# Mutating a nanobody against a metallo-beta-lactamase domain protein

The target, a metallo-beta-lactamase domain-containing protein from a Latescibacteria bacterium: MKHMWQQLADGLFMMQDSCLVYALRGPSGTVIVNAGTGEAAEGLEEVADGEVTVLLTHHFRDHSDGALRLAARGALIIAPYWDQEYFLDPEQHFRERQIWNSYDNRWDRFSPVRAIPVDEWAMDYESRQIAGLTWTVVPTPGVTNGACSYVVDHGGRRLAFVGEVICGHGRTGRLAPLQYNYNDLQGA

The starting nanobody: QVQLVESGGGLVQAGGSLRLSCAASGFTSRLNFTRWYRQAPGKEREWVAAIYNPYGDTYYADSVKGRFTISRDNAKNTVYLQMNSLKPEDTAVYYCNVQEYYLYRPAEDYWGQGTQVTVSA

Computed backbone of the complex, before any changes:
């Protein structure tokens, strides 16, 4: 079965996995925002050109677990510096925490169960070139303490990839216009 | 200091088999991925298979699933690519790529020099 990338704009694509996964084609490569379960790795050639870089907004495994499948294919993985302990040694994290049947341990329930091979750490407010586009890291703590969003100028628009923060309203609503059409944002 | 030794390439008829080896030495930290890539003349390098060393998980390109198997011998620190049911389209130079993990700095990739695989019709 082929995966269904939905084109949202020229060079901008989205697919539904355990989270929404975005692909943005730049002049010298392609950026994938978040990884879901990694279904983006199948059908990647439909949207990707050049080197592939994955940007993770936070450590929860419904957003990050697929990073392994993408990294296996040679994608570079960038993740938030302040979430780094959950990516580097999740086994130690699980060994040291108390396991309870309450919602008070929600962070522990969603953390990665395997180390994610992060290549570079995203620092708050830094700007860097990825795929020939200038990306800025904006801290957006909420879902996790280290959660961040990625902002980029593309096609005359400023796009913001905010990840789980908006989806935390309990509906998957129409987030696509807010996440790719930054110039028209209302109440985001 | 870091050394990768690839071997096992050669000429084989369509439908035949070859086993490639990638022996790694000189690493001072744990290894993340060992990957195989291939490059046919006039084409871009393409990913073939990977093994994630800490857990042993394996990954394959669609074009080789069911025909190729990647595996690891931990005692020899060697990764193998068993290639069965070879097709002329598999003709390429095959490269081993090893990723070394570092806790507080970027991971580093190392490449072998390549080994030729030629599949005749």
């Amino acid at each position: 079965m082929k995966h269904m990338w939905q084109q949202l704009a020229d060079g901008l694509f989205m697919m539904q996995d355990s989270c929404l996964v975005y692909a943005l084609r730049g002049p010298s490569g392609t950026v994938i925002v978040n990884a879901g379960t990694g279904e983006a790795a199948e059908g990647l050639e439909e949207v990707a050109d050049g080197e592939v870089t994955v940007l993770l907004t936070h450590h929860f495994r419904d957003h990050s677990d697929g990073a392994l499948r993408l990294a296996a294919r040679g994608a570079l993985i960038i993740a938030p510096y302040w979430d780094q302990e959950y990516f580097l040694d999740p086994e130690q994290h699980f060994r040291e925490r108390q396991i309870w049947n309450s919602y008070d341990n929600r962070w522990d329930r969603f953390s990665p169960v395997r180390a994610i091979p992060v290549d570079e750490w995203a620092m708050d407010y830094e700007s860097r070139q990825i795929a020939g586009l200038t990306w800025t890291v904006v801290p957006t703590p909420g879902v996790t303490n280290g959660a961040c969003s990625y902002v980029v100028d593309h096609g005359g628009r400023r796009l913001a990839f905010v990840g789980e923060v908006i989806c935390g309203h309990g509906r998957t609503g129409r987030l696509a216009p807010l996440q790719y059409n930054y110039n028209d944002l209302q109440g985001a | 200091q870091v050394q990768l030794v690839e071997s096992g390439g050669g000429l084989v008829q369509a439908g035949g088999s070859l086993r490639l080896s990638c022996a790694a030495s000189g690493f001072t930290s744990r290894l993340n991925f060992t990957r195989w890539y291939r490059q046919a003349p006039g084409k871009e390098r393409e990913w073939v298979a990977a093994i994630y060393n800490p857990y042993g998980d394996t990954y394959y390109a669609d074009s080789v699933k069911g025909r190729f198997t990647i595996s690891r011998d931990n005692a020899k620190n060697t990764v193998y690519l068993q290639m069965n049911s070879l097709k002329p389209e598999d003709t390429a130079v095959y490269y081993c790529n090893v990723q070394e993990y570092y806790l507080y700095r970027p991971a580093e990739d190392y490449w072998g020099q390549g080994t030729q695989v030629t599949v005749s019709a």

Residues are numbered sequentially along each chain, without an antibody scheme. The site combines a helical patch around target Ala71 and Ala72, a loop from Arg114 to Asp119 with a strand beyond it, and a helical region around Leu88. The nanobody approaches with all three CDRs and part of its framework. Every structure and binding effect here is predicted, and none is measured. Each candidate is compared with the parent sequence, the best design up to that point.

## Q99D and Y102H

In CDR3, Gln99 hydrogen-bonds to target Asp119, while Tyr102 has no steady partner. The predicted binding call for Q99D with Y102H is an improvement, and both mutations are carried forward.

Asp99 now sits near the like charge of Asp119, and His102 finds no lasting contact, so neither explains the gain. Elsewhere, binder Tyr37 bonds to the backbone of target Arg73 and binder Pro106 meets Glu120, perhaps reflecting a small repositioning.

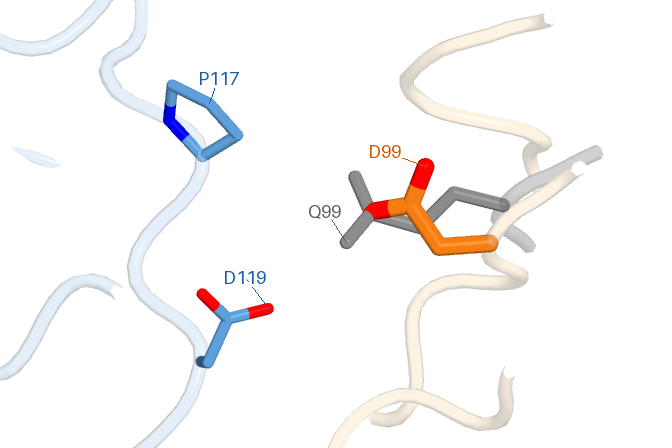
Q99D beside target Pro117 and Asp119, with the old side chain gray, the new one orange and target residues blue. Each close-up shows one of several predicted models, with close polar atoms joined by dashes; the text follows the consensus of the predictions, so the two can differ.

## A50I and Y52I

In CDR2, Ala50 rests against target Ala72. Tyr52 lies against Leu68 and Pro117 and hydrogen-bonds to the Ala115 backbone. A50I with Y52I appears to compromise predicted binding severely.

The candidate cannot be placed reliably. A branched side chain may crowd Ala72, and isoleucine at 52 has neither ring nor hydroxyl; either change could be responsible.

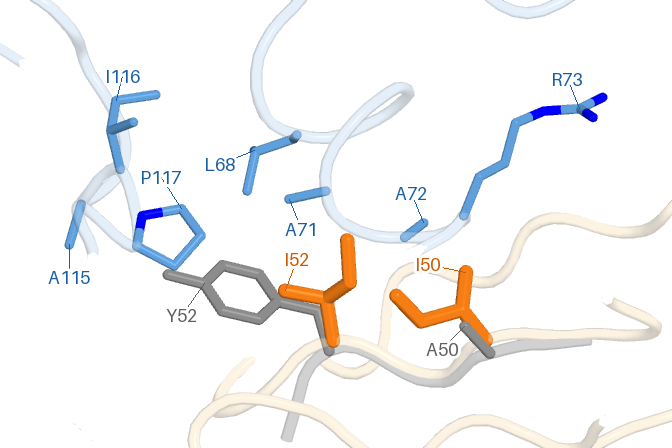
A50I and Y52I laid onto the parent's pose, near target Leu68, Ala72, Ala115 and Pro117.

## F33A and A107I

Phe33 in CDR1 covers target Ala71, Ala72 and Pro117, while Ala107 in CDR3 only grazes Asp119. F33A with A107I is expected to weaken binding greatly.

No dependable complex emerges. Removing the ring probably leaves a hydrophobic gap between helix and loop, though isoleucine beside an aspartate may contribute.

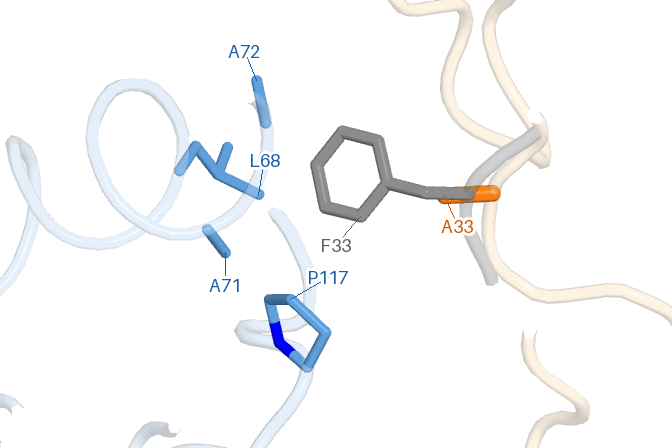
F33A laid onto the parent's pose, facing target Leu68, Ala71, Ala72 and Pro117.

## F33Y, R35L and P106L

Beside the hydrophobic contacts of Phe33, binder Arg35 hydrogen-bonds to the backbone of target Ala71 and Ala72 and touches Gly74. Binder Pro106 leans on Glu120. Predicted binding by the F33Y, R35L and P106L candidate trails the parent sequence by a wide margin.

Its placement is uncertain. Arginine suits the free carbonyls at the end of a helix, and leucine cannot bond to them. That is a plausible cause, but the other mutations cannot be cleared.

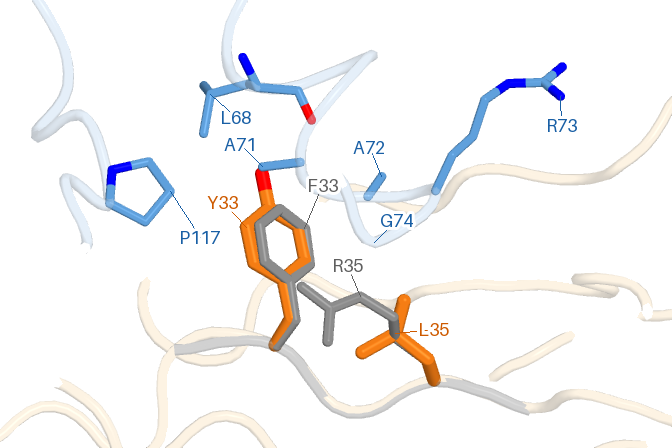
F33Y and R35L laid onto the parent's pose, near target Ala71, Ala72, Gly74 and Pro117.

## A50F and Y55D

Binder Ala50 touches target Ala72, and binder Tyr55 lies along Arg114 and Ala115, bonding to the latter's backbone. With A50F and Y55D, modelled affinity falls steeply.

There is no trustworthy pose to inspect. Both enlargements at position 50 accompany large losses, suggesting little room opposite Ala72, although neither is tested alone and Y55D also removes a contacting ring.

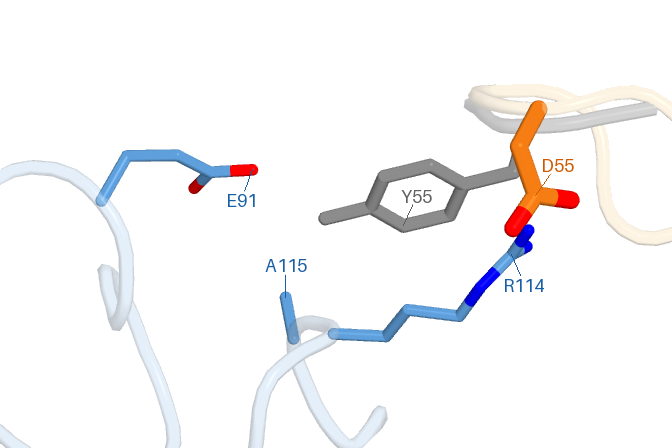
Y55D laid onto the parent's pose, beside target Glu91, Arg114 and Ala115.

## F33P, R35T and Y55M

Binder Phe33 and Arg35 both engage target Ala71 and Ala72, while Tyr55 holds Arg114 and Ala115. My short verdict on the prediction for F33P, R35T and Y55M is much worse.

The binding mode is unresolved. Proline may distort the strand, threonine is probably too short to reach the helix backbone, and methionine lacks a hydroxyl. Their effects cannot be separated.

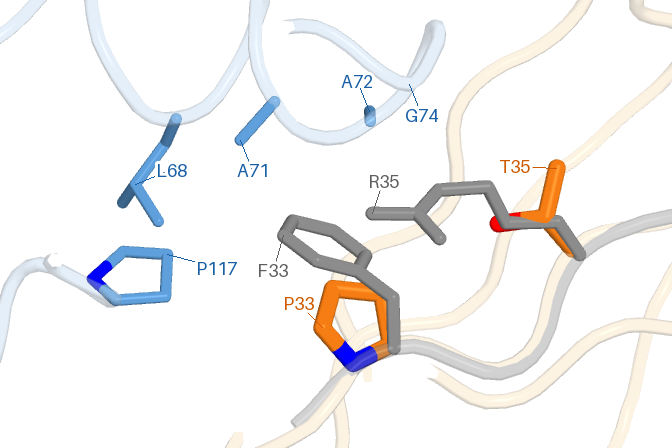
F33P and R35T laid onto the parent's pose, near target Ala71, Ala72, Gly74 and Pro117.

## N32G and Y52W

Binder Asn32 touches target Pro117, as does Tyr52, which also meets Leu68 and bonds to the Ala115 backbone. For N32G with Y52W, the computed call is weaker binding than the parent sequence.

Gly32 loses contact. Trp52 covers Leu68, Ala115 and Pro117 but lacks the backbone bond, and binder Tyr55 loses its own bond to Ala115. Although binder Leu103 gains contact with Gln84 and Leu88, added packing seems not to repay the lost polar anchoring.

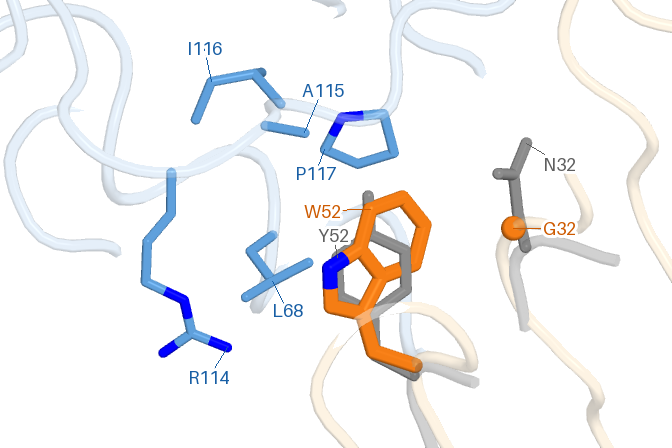
N32G and Y52W with target Leu68, Ala115 and Pro117.

## P54Y, Y55D and A107S

Binder Pro54 has no steady contact, Tyr55 lies on target Arg114 and Ala115, and Ala107 skims Asp119. Together, P54Y, Y55D and A107S appear to boost predicted binding, and all enter the parent sequence.

Tyr54 takes over the packing against Arg114 and Ala115 and hydrogen-bonds to Glu91. Asp55 forms a salt bridge with Arg114, and Ser107 hydrogen-bonds to Asp119. The same Y55D accompanied a large loss earlier, so either A50F caused that loss or the aspartate needs these new companions.

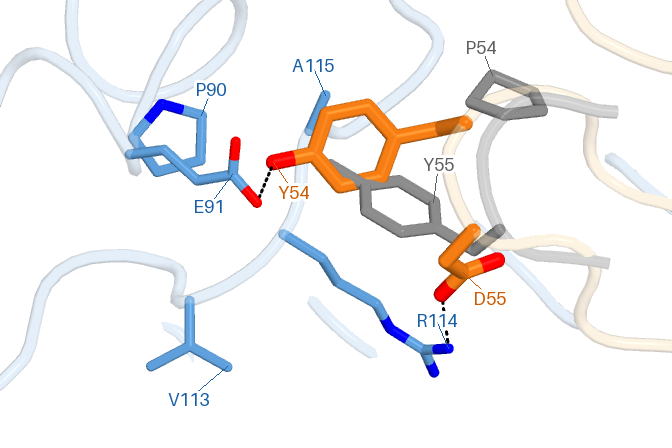
P54Y and Y55D with target Glu91, Arg114 and Ala115.

## N32Y and R35Y

Binder Asn32 contacts target Pro117, and Arg35 bonds to the Ala71 and Ala72 backbone. N32Y with R35Y is expected to weaken binding drastically.

No convincing arrangement is found. Every replacement of Arg35 accompanies a large loss, consistent with a need for its reach and hydrogen-bond donors, though each comes with other mutations.

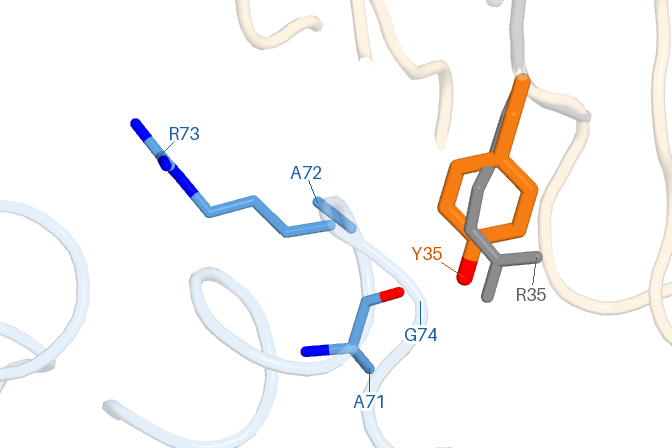
R35Y laid onto the parent's pose, against target Ala71, Ala72, Arg73 and Gly74.

## D55Y and R105F

Binder Asp55 pairs with target Arg114, while Arg105 only brushes Asp119. Modelled binding by the D55Y and R105F candidate falls short of the parent sequence.

Tyr55 regains its Ala115 backbone bond and touches Glu91, Arg114 and Ala115, but the salt bridge goes and binder Tyr54 loses its hold on Arg114 and Ala115. The tyrosines seem to compete for one surface. Phe105 finds no steady partner, and removing a positive charge near Asp119 may also cost something.

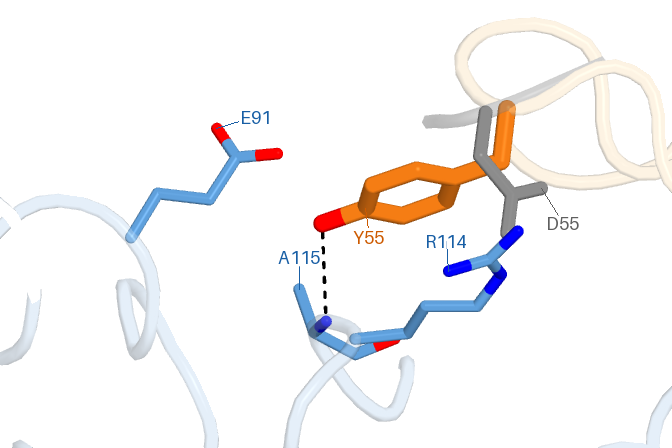
D55Y with target Glu91, Arg114 and Ala115.

## T28L and P106R

Thr28 in CDR1 makes no steady contact, and Pro106 in CDR3 rests on target Glu120. With T28L and P106R, computed affinity rises, and both mutations are kept.

Arg106 retains the packing and adds a salt bridge to Glu120, the likeliest explanation, since Leu28 stays out of contact. Binder Leu31 also reaches Leu88 and Tyr101 settles against Pro117 and Val118, while binder Asn32 and Tyr37 let go of Pro117 and Arg73, respectively.

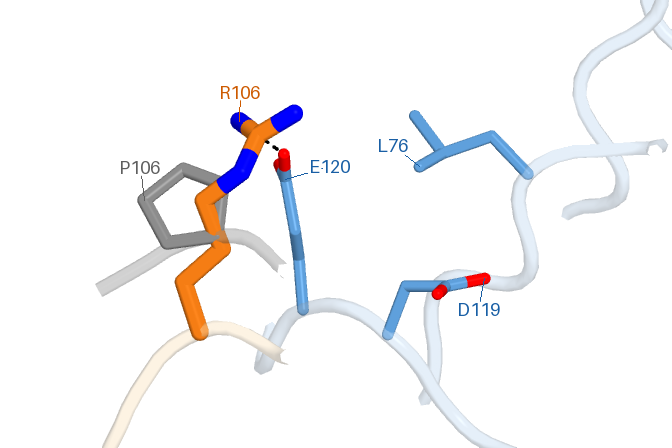
P106R with target Leu76, Asp119 and Glu120.

## D57Q and L103E

Binder Asp57 forms a salt bridge with target Arg114, and Leu103 nestles against Gln84, Glu85 and Leu88. In a word, the prediction for D57Q with L103E is worse.

Gln57 hardly reaches Arg114, and Glu103 only grazes Gln84 and Trp121. The candidate gives up an ion pair and replaces a hydrophobic side chain with a carboxylate that Glu85 may repel. A new bond from binder Arg30 to the Leu88 backbone apparently does not compensate.

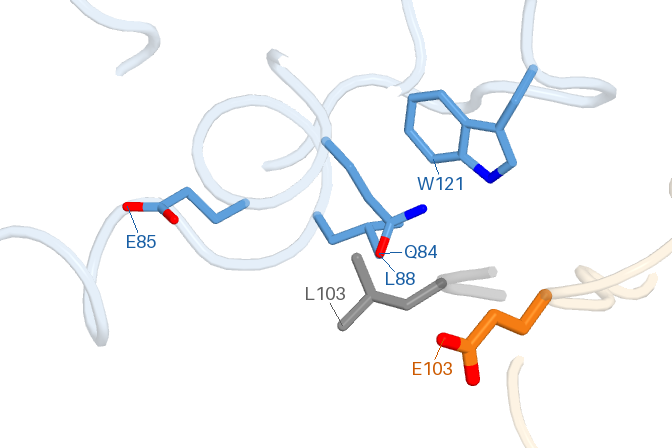
L103E with target Gln84, Glu85, Leu88 and Trp121.

## D57T, Y104N and R106Y

Binder Asp57 and Arg106 pair with target Arg114 and Glu120, respectively. Tyr104 lies against Tyr81 and Gln84, with a backbone hydrogen bond to Gln84 and a further bond to Glu85. D57T, Y104N and R106Y appear to compromise predicted binding.

Thr57 keeps a hydrogen bond to Arg114, but Asn104 disengages, Tyr106 merely skirts Asp119, and binder His102 loses its backbone bond to Trp121. Lost charge pairing and lost aromatic packing probably both matter.

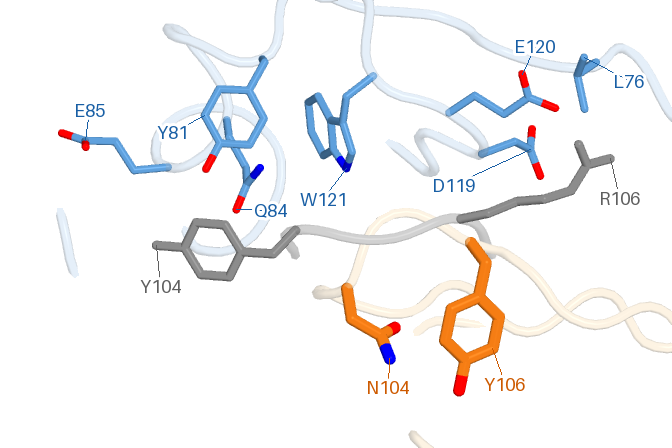
Y104N and R106Y with target Tyr81, Gln84, Glu85, Asp119 and Glu120.

## Y52L and Y104D

Binder Tyr52 spans target Leu68, Ala115 and Pro117 and bonds to the Ala115 backbone, while Tyr104 engages Tyr81, Gln84 and Glu85. Y52L with Y104D is expected to weaken binding sharply.

Leu52 keeps only faint contact with Leu68 and Ala115. Asp104 hydrogen-bonds to Tyr81 and Gln84 but loses the ring's packing and the Glu85 bond. Both aliphatic replacements at 52 accompany larger losses than tryptophan, hinting that a ring matters there, subject to the accompanying mutations.

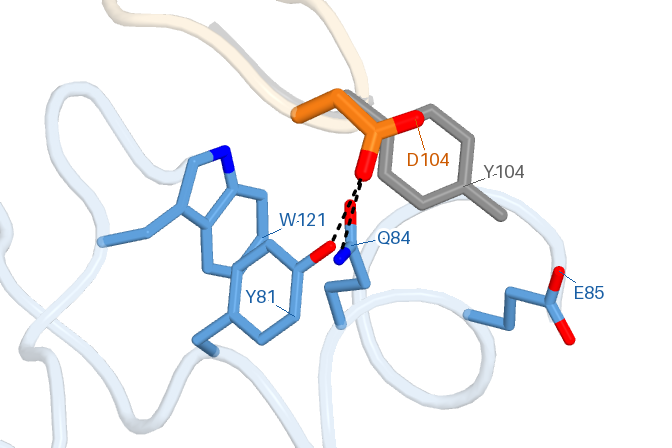
Y104D with target Tyr81, Gln84, Glu85 and Trp121.

## Y54R and D57W

Binder Tyr54 lies against target Arg114 and Ala115, and Asp57 is salt-bridged to Arg114. Predicted binding by the Y54R and D57W candidate lags far behind the parent sequence.

Arg54 touches Ala115 and bonds to the Leu88 backbone, while Trp57 contacts Arg114 without pairing its charge. Binder Tyr101 slips off Pro117 and Val118. Removing an acid and adding a base probably makes CDR2 a poor match for Arg114.

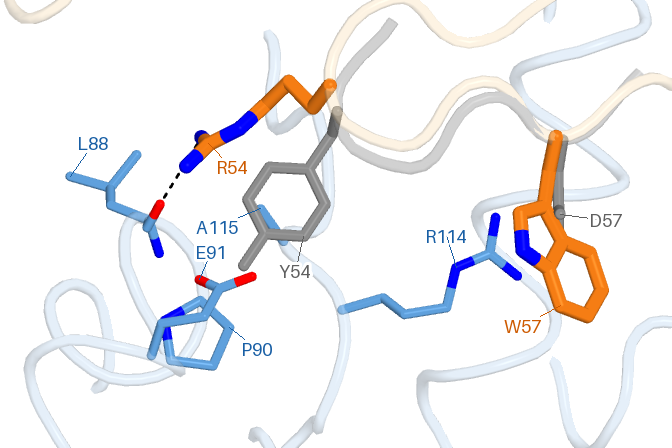
Y54R and D57W with target Leu88, Glu91, Arg114 and Ala115.

## What the target asks of a binder

The best design is the T28L and P106R candidate, which also carries P54Y, Y55D, Q99D, Y102H and A107S. It is predicted to bind far better than the start, with a confidently modelled interface.

Its sequence: QVQLVESGGGLVQAGGSLRLSCAASGFLSRLNFTRWYRQAPGKEREWVAAIYNYDGDTYYADSVKGRFTISRDNAKNTVYLQMNSLKPEDTAVYYCNVDEYHLYRRSEDYWGQGTQVTVSA

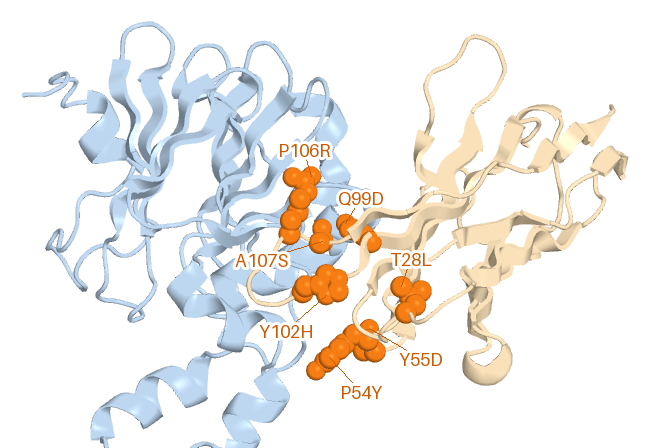
The final complex, with the target pale blue, the binder pale orange and side chains that differ from the start as orange spheres.

Because mutations come in groups, individual preferences remain inferences. At the target's Ala71 and Ala72, the predictions favor binder Phe33 for hydrophobic cover, Arg35 for backbone hydrogen bonds and a small residue at 50, flanked by Trp47 and Tyr59. Along the target loop they favor Tyr52, which combines a ring with a bond to Ala115, and Tyr54 beside the acidic Asp55 and Asp57 that pair with Arg114.

In CDR3 they favor hydrophobic Tyr101 and Leu103 against target Leu88, aromatic Tyr104 against Tyr81 and Gln84, positive Arg106 opposite Glu120, and the small donor Ser107 at Asp119. Binder Asp99 and Asp62 remain near like charges, Asp119 and Glu42, and are not features to copy on this evidence.

The predictions argue against bulk at 50, replacing Phe33 or Arg35, removing the rings at 52 and 104, putting an acid at 103, and giving up the salt bridges to Arg114 and Glu120.